Q: How does the starting design, a 72-residue minibinder, sit on its target, a GIY-YIG nuclease family protein from Eisenbacteria bacterium?

Target: MSNIDRKARIREYKETPRPAGVYRVRNSMRGKSLIGSTIDIPSMLNRHRFQLENGLHPDKELLGDWNEIGADAFEFETLDQLEPSDKPAYDPTEDLAVLKSMWIEKLTASGETLYQQSKRYT

Starting binder: QEEEEEEEEKLEEVRKKMRRWLKMLLRFLEEDEEEEEEAGAAGAAASAAIAAIAVAIFYRHMIRYYRRVMRQ

The predicted pose of the binder on its target:
């Protein structure tokens, strides 16, 4: 498979709506991130944004940085998506935990630091 | 014996989870290799380190899962 074909396939994969996976709220000014996993990434990212905009976010350091630096320094992004399952009784909890662990280690190995809530389930 | 059949059912459950997590790991590594190719020669060493970390996470989670299933 050519490199171009592989890149096109990866782009199509990332653009296909799959709500479960691993996300990041990244403070680009300080290289610090909240990393989490969820069954519904769009809803979770909207919740984080709403909580930050209204002063309700439970991670006090993240909220403090948001208020001090401003919303424009923050990026809300999908890092990875969980493959769908055909099983009707599928429980993604452990699959999401494994995926989140891999992303946390990758990003921290490259120098990224984490807000405390990244170490909690969600 | 009935105990042997029950253990084989648990082992098959573990094998199914392992196959799913292995597929997830391989896709994760493939995407990481593409990022490192774009970053040039310096990226090859970083990619190897990330692969080792990801494999270690895979095994740690699999061991915990195996122990939990077999304890049932």
């Amino acid at each position: 498979m050519s490199n171009i074909d592989r890149k096109a396939r990866i782009r199509e994969y990332k653009e296909t709506p799959r709500p479960a996976g691993v996300y990041r709220v990244r403070n680009s000014m300080r290289g610090k991130s909240l990393i989490g996993s969820t069954i519904d990434i769009p809803s979770m990212l909207n919740r984080h944004r709403f909580q930050l905009e209204n002063g309700l976010h439970p991670d006090k350091e993240l909220l403090g940085d948001w208020n001090e630096i401003g919303a424009d320094a923050f990026e809300f992004e999908t890092l990875d998506q969980l493959e769908p399952s055909d099983k009707p009784a599928y429980d993604p909890t452990e699959d999401l935990a494994v995926l989140k662990s891999m992303w946390i280690e990758k990003l921290t190995a490259s120098g990224e630091t984490l807000y405390q809530q990244s170490k909690r389930y969600t | 014996q009935e105990e042997e059949e029950e253990e084989e059912e648990k082992l098959e459950e573990v094998r199914k989870k392992m196959r799913r997590w292995l597929k997830m790991l391989l896709r994760f590594l493939e995407e990481d290799e593409e990022e490192e190719e774009e970053a040039g020669a310096a990226g090859a060493a970083a990619s190897a380190a990330i692969a080792a970390i990801a494999v270690a996470i895979f095994y740690r989670h699999m061991i915990r899962y195996y122990r939990r299933v077999m304890r049932q």

A: The binder's first helix lays Trp21, Met24 and Phe28 along a helical stretch of the target that includes Val98, Leu99 and Met102. Its second helix packs alongside, and salt bridges surround this nonpolar patch. All structures and outcomes here are computed predictions, not measurements.

Q: What do the binder substitutions p.Trp21Arg and p.Ala54Phe do?

A: Trp21 touches target Glu94, Asp95 and Val98, while Ala54, in the second helix, touches target Met102. Together, the substitutions are predicted to boost binding greatly, and this design becomes the incumbent, the best so far and the basis for further steps. Arg21 forms salt bridges with Glu94 and Asp95, and Phe54 reaches target Lys106 as well as Met102. Better charge pairing and fuller packing may both contribute.

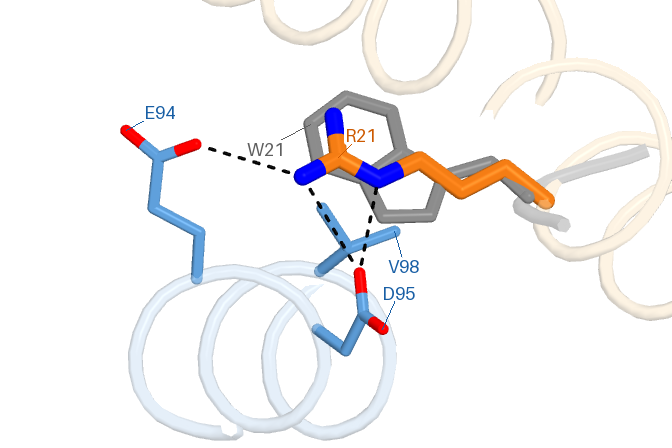
The site of p.Trp21Arg, with the old side chain gray, the new one orange, and target Glu94, Asp95 and Val98 blue. Throughout, dashed lines are the polar contacts of just the one model drawn; the text counts only contacts that most of the models share.

Q: What about p.Glu13Phe with p.Arg68Glu?

A: Binder Glu13 and Arg68 form salt bridges with target Lys87 and Glu94, respectively. The calculation disfavors this step. Neither replacement keeps a stable contact, and putting an acid near Glu94 may add repulsion to the loss of those bridges.

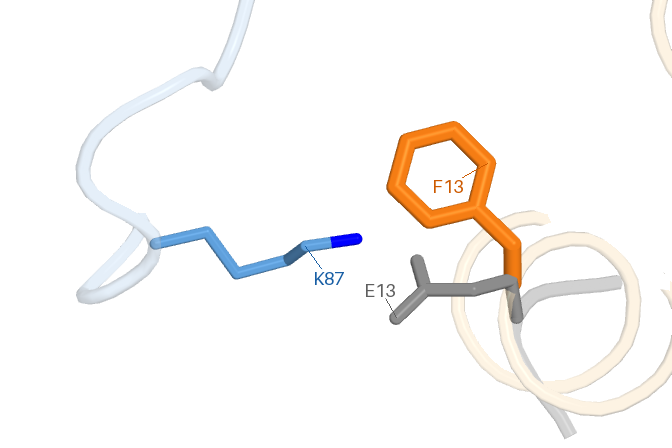
Binder p.Glu13Phe beside target Lys87.

Q: And p.Ile53Val with p.Arg68Gly?

A: In the second helix, Ile53 rests against target Glu105, and Arg68 pairs with target Glu94. The step is predicted to be harmless, but without a gain the incumbent stays. Valine still reaches Glu105, while glycine gives up the bridge, which suggests that this charge pair is dispensable.

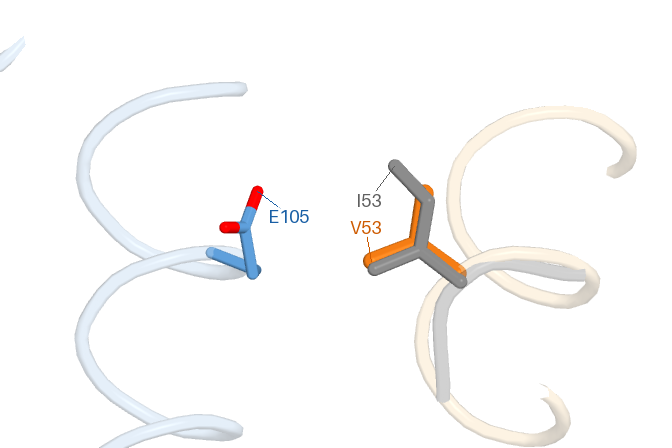
Binder p.Ile53Val beside target Glu105.

Q: How do p.Leu25Tyr and p.Phe28Trp fare?

A: Both original residues lie against target Met102, and Phe28 also meets target Leu99, Trp103 and Lys106. The modelled interface deteriorates sharply. The binder cannot be placed reliably, so new contacts are unknown, though the larger side chains may crowd this patch.

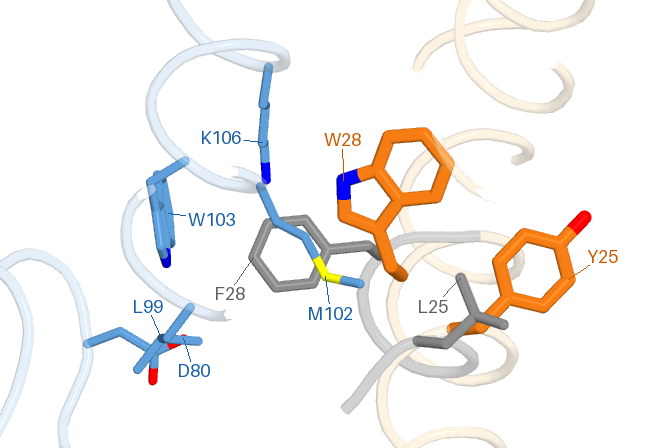
Binder p.Phe28Trp and p.Leu25Tyr, laid onto the earlier design's pose, with target Asp80, Leu99, Met102, Trp103 and Lys106.

Q: What follows from p.Lys23Glu and p.Phe58Leu?

A: Binder Lys23 pairs with Glu83 in a target loop, and Phe58 only grazes target Met102. This combination is expected to reduce affinity substantially. Leu58 settles against Met102, but Glu23 finds no partner. Binder Arg21, Met24 and Leu25 also lose their respective contacts with target Glu94, Val98 and Met102. Charge repulsion or altered packing may be shifting the first helix.

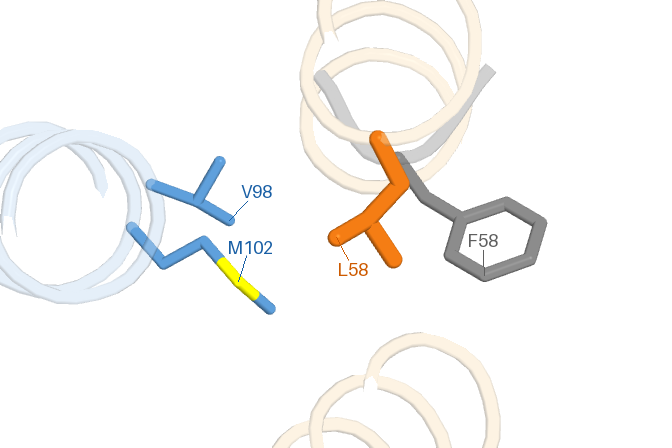
Binder p.Phe58Leu near target Val98 and Met102.

Q: What happens with p.Arg20Lys and p.Ile53Val?

A: Binder Arg20 hydrogen-bonds to target Tyr90 and the backbone of Glu83 and Pro84, and forms a salt bridge with Asp95. Ile53 touches target Glu105. Predicted binding is essentially unchanged, so neither substitution is kept. Val53 preserves its contact, and Lys20 holds Tyr90 and Asp95, although the backbone bonds and binder Lys23's bridge disappear. A positive charge may be the main requirement at position 20.

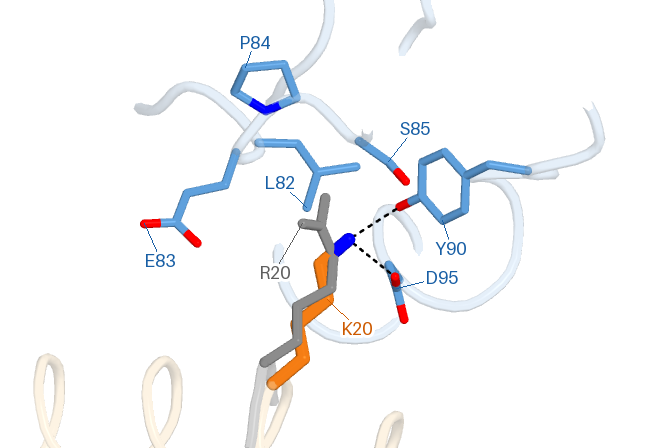
Binder p.Arg20Lys among target residues including Glu83, Pro84, Tyr90 and Asp95.

Q: How about p.Glu34Arg with p.His61Phe?

A: In the incumbent, Glu34 has no lasting target contact, and His61, in the second helix, leans on target Val98. The modelled interface improves, and both substitutions enter the new incumbent. Phe61 covers target Ala97 as well as Val98, while Arg34 remains unengaged. A nonpolar ring plausibly suits that surface better than polar histidine, though its effect is not isolated.

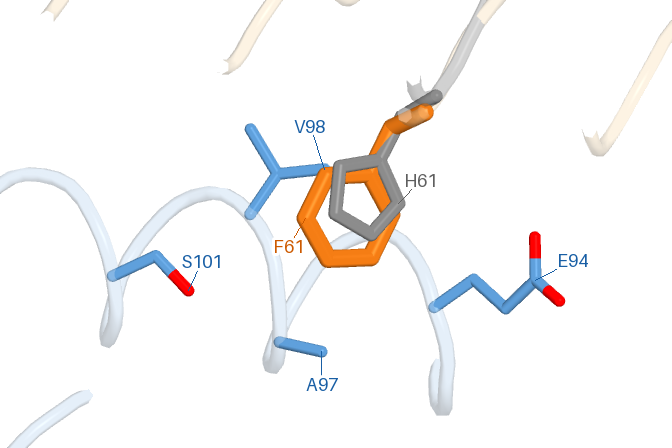
Binder p.His61Phe with target Glu94, Ala97, Val98 and Ser101.

Q: What do p.Phe28Met and p.Ile53Ala do?

A: Binder Phe28 contacts target Leu99, Met102, Trp103 and Lys106, and Ile53 meets target Glu105. The calculation has no real preference, and the incumbent stands. Met28 retains Met102 and Trp103, and Ala53 still touches Glu105. New packing by binder Ile50 on Lys106 and Ile57 on target Val98 may offset the losses, which include binder Glu13's salt bridge.

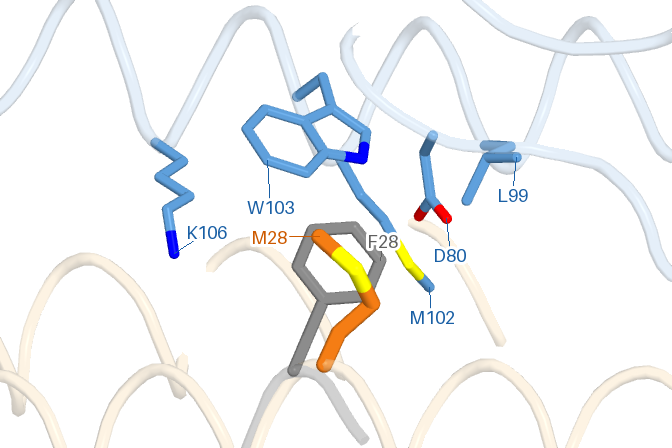
Binder p.Phe28Met with target Asp80, Leu99, Met102, Trp103 and Lys106.

Q: And p.Tyr59Leu with p.Ile63Ala?

A: Neither of these second-helix residues consistently touches the target. Replacing them is predicted to be harmless, and the incumbent is retained. The new side chains also stay out of contact, which probably explains the tolerance.

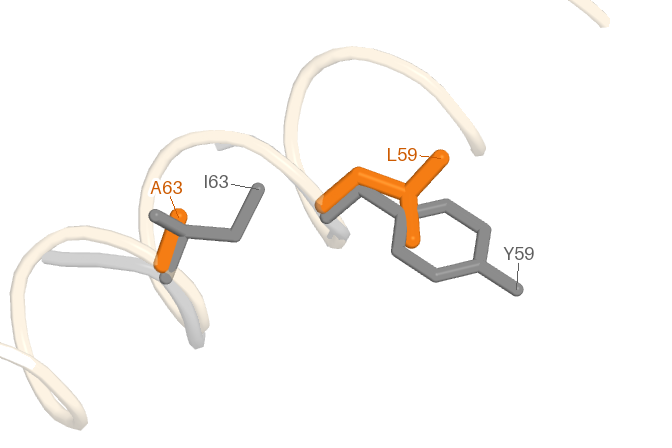
Binder p.Tyr59Leu and p.Ile63Ala, with no target residue close enough to draw.

Q: What comes of p.Leu25Ala and p.Phe61Met?

A: Binder Leu25 sits against target Met102, and Phe61 against target Ala97 and Val98. The pair is strongly disfavored by the calculation, and no dependable arrangement of the complex emerges. Shortening the leucine and swapping a rigid ring for a flexible chain may weaken nonpolar packing from both helices.

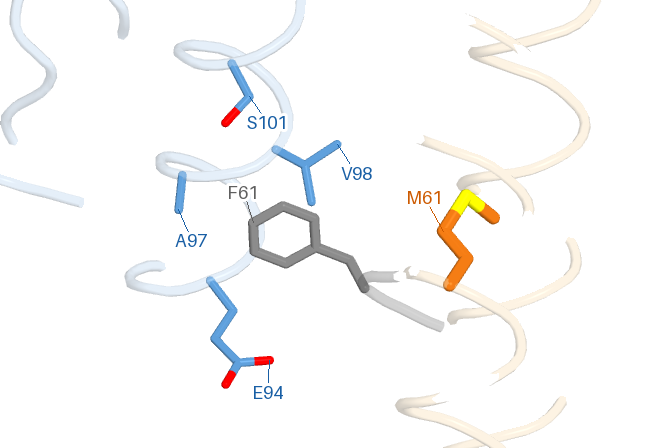
Binder p.Phe61Met, laid onto the earlier design's pose, with target Glu94, Ala97, Val98 and Ser101.

Q: What if p.Phe28Met comes with p.Ala46Leu?

A: Phe28 occupies the patch around target Met102, whereas binder Ala46 has no regular partner. This step is predicted to diminish binding markedly. Met28 again holds target Met102 and Trp103, and Leu46 reaches target Ala109. Since methionine is tolerated alongside p.Ile53Ala, suspicion falls on the added bulk at position 46 or on the combination, but the contacts do not explain the drop.

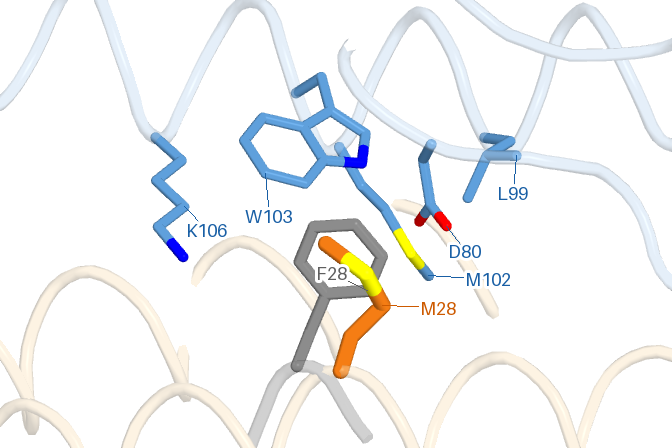
Binder p.Phe28Met amid target Asp80, Leu99, Met102, Trp103 and Lys106.

Q: How do p.Met24Ile and p.Tyr59Leu compare with the incumbent?

A: There, Met24 rests on target Asp95, and Tyr59 is outside the interface. Expected affinity stays about level, so neither substitution is adopted. Ile24 just brushes target Leu82, Leu99 and Met102, and Leu59 stays clear. Binder Lys23 again loses its bridge, so neither that pairing nor the methionine seems essential.

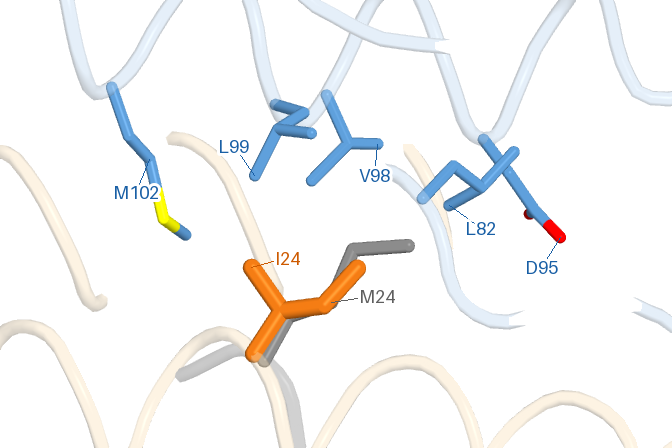
Binder p.Met24Ile with target Leu82, Asp95, Val98, Leu99 and Met102.

Q: What about p.Glu35Lys with p.Phe61Trp?

A: Binder Glu35 forms a salt bridge with target Lys106, and Phe61 covers target Ala97 and Val98. The step is predicted to be very harmful. Lys35 puts a like charge beside Lys106, Trp61 keeps only Val98, and binder Arg20, Arg21 and Leu25 lose packing. Repulsion and an oversized ring could each play a part.

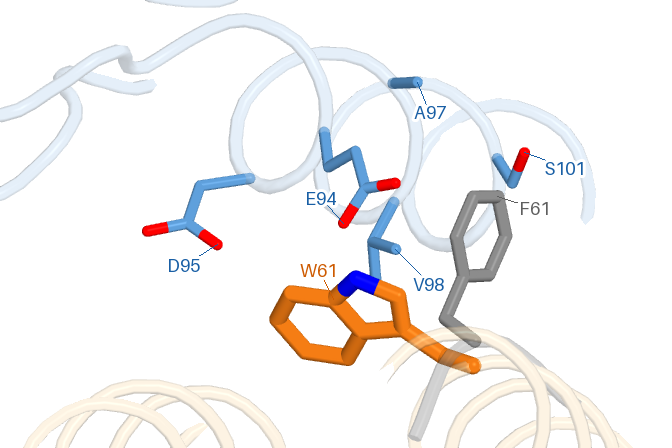
Binder p.Phe61Trp with target Glu94, Asp95, Ala97, Val98 and Ser101.

Q: And p.Phe28Arg with p.Arg68Phe?

A: Phe28 lies among target Leu99, Met102, Trp103 and Lys106, while Arg68 pairs with target Glu94. The modelled interface deteriorates severely, leaving no trustworthy placement. Because losing the Arg68 bridge is tolerated in an earlier step, the likelier cause is a positive charge on a largely nonpolar patch beside Lys106.

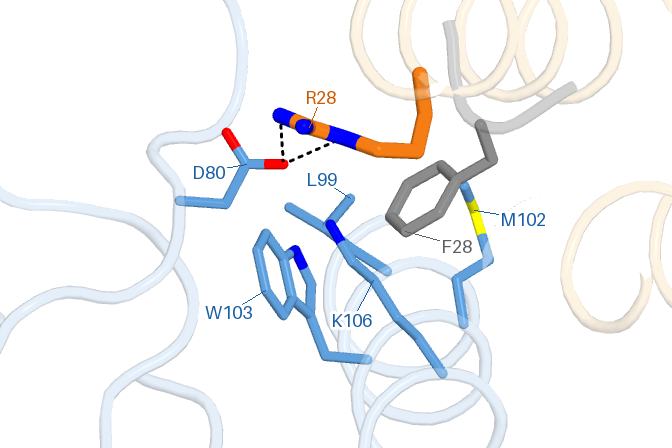
Binder p.Phe28Arg with target Asp80, Leu99, Met102, Trp103 and Lys106.

Q: What is the effect of p.Arg27Gln and p.Ile57Leu?

A: Binder Arg27 pairs with Asp80 on a target strand, and Ile57 nestles against target Ser101 and Met102. These substitutions are expected to reduce affinity greatly, and the binder's position becomes uncertain. Glutamine lacks the charge for a salt bridge, and leucine branches differently from isoleucine. Either could matter.

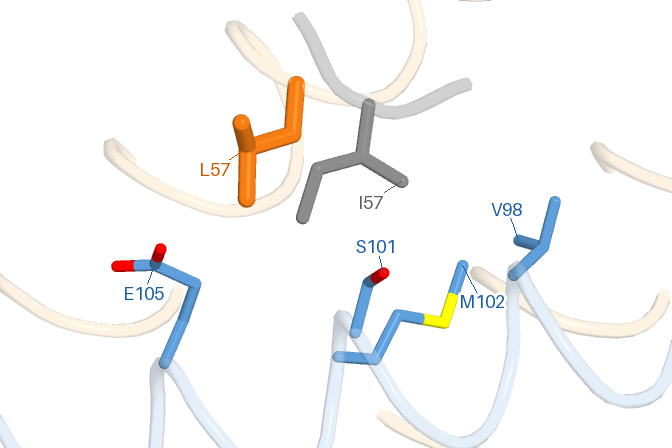
Binder p.Ile57Leu with target Val98, Ser101, Met102 and Glu105.

Q: How do p.Glu13Leu and p.Phe61Leu fare?

A: Glu13 pairs with target Lys87, and Phe61 spans target Ala97 and Val98. The calculation disfavors this step heavily. Leu13 makes no stable contact, and Leu61 reaches only Val98. The Glu13 bridge vanishes without evident cost in an earlier step, so the missing ring may matter more.

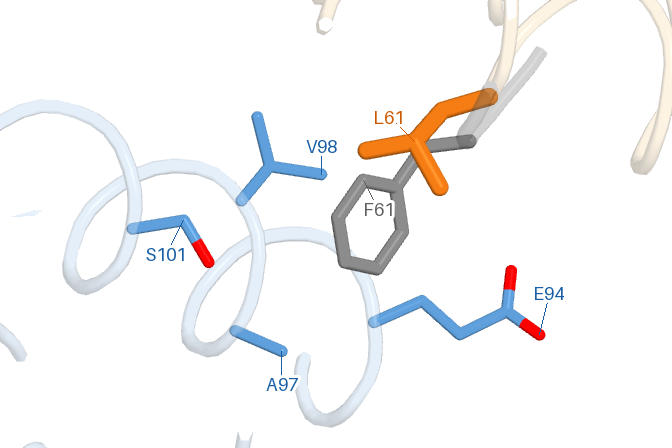
Binder p.Phe61Leu with target Glu94, Ala97, Val98 and Ser101.

Q: What happens with p.Arg21Leu and p.Glu35Gln?

A: Binder Arg21 bridges to target Glu94 and Asp95 and touches Val98, while Glu35 pairs with target Lys106. The step is predicted to diminish binding. Leu21 still lies against Asp95 and Val98, but Gln35 scarcely reaches Lys106. Neutral side chains apparently fail to make up for the lost charge pairs.

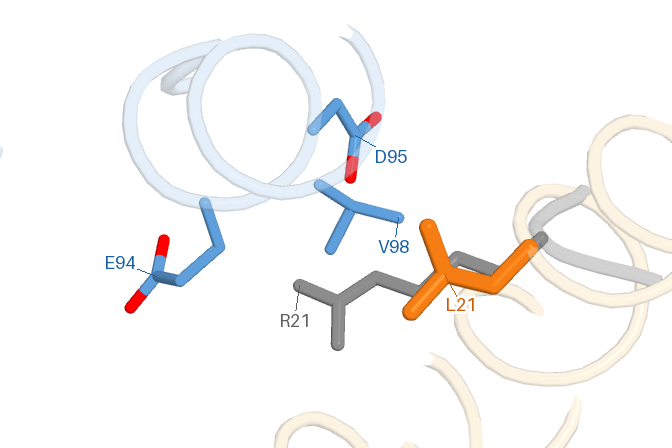
Binder p.Arg21Leu with target Glu94, Asp95 and Val98.

Q: Which design comes out best overall?

A: The incumbent carrying p.Trp21Arg, p.Glu34Arg, p.Ala54Phe and p.His61Phe is strongly favored over the start by the calculation, and its interface is predicted with confidence.

Its sequence: QEEEEEEEEKLEEVRKKMRRRLKMLLRFLEEDEREEEEAGAAGAAASAAIAAIFVAIFYRFMIRYYRRVMRQ

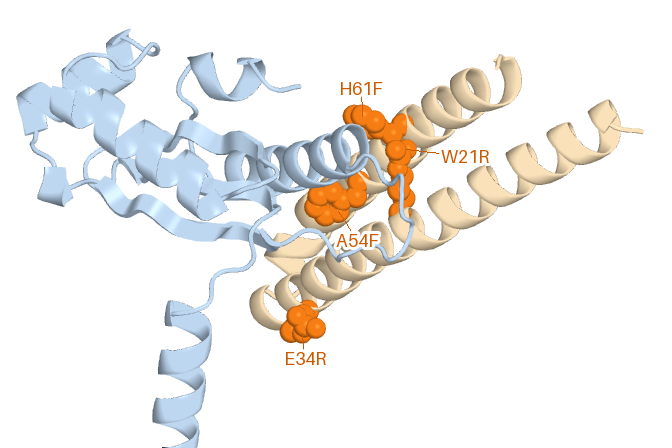
The whole final complex, with the target pale blue, the binder pale orange, and side chains that differ from the start as orange spheres.

Q: What does this target want from a binder?

A: The predictions favor closely fitted nonpolar side chains along the target helix from Ala97 to Lys106, supplied by binder Leu25, Phe28, Phe54, Ile57 and Phe61. Position 28 can take methionine in some company, whereas designs with methionine, leucine or tryptophan at 61 score far below the one with phenylalanine.

Around that core, they favor complementary charges: positive binder residues at 20, 21 and 27 facing target Asp95, Glu94 and Asp80, and an acid at 35 facing target Lys106. Binder positions 24, 53, 59 and 63 appear more forgiving.

They argue against reversing charges at binder positions 23, 35 and 68, placing arginine or tryptophan at 28, resizing Leu25 and adding bulk at 46. Since the substitutions come in pairs, each preference for a single position remains an inference.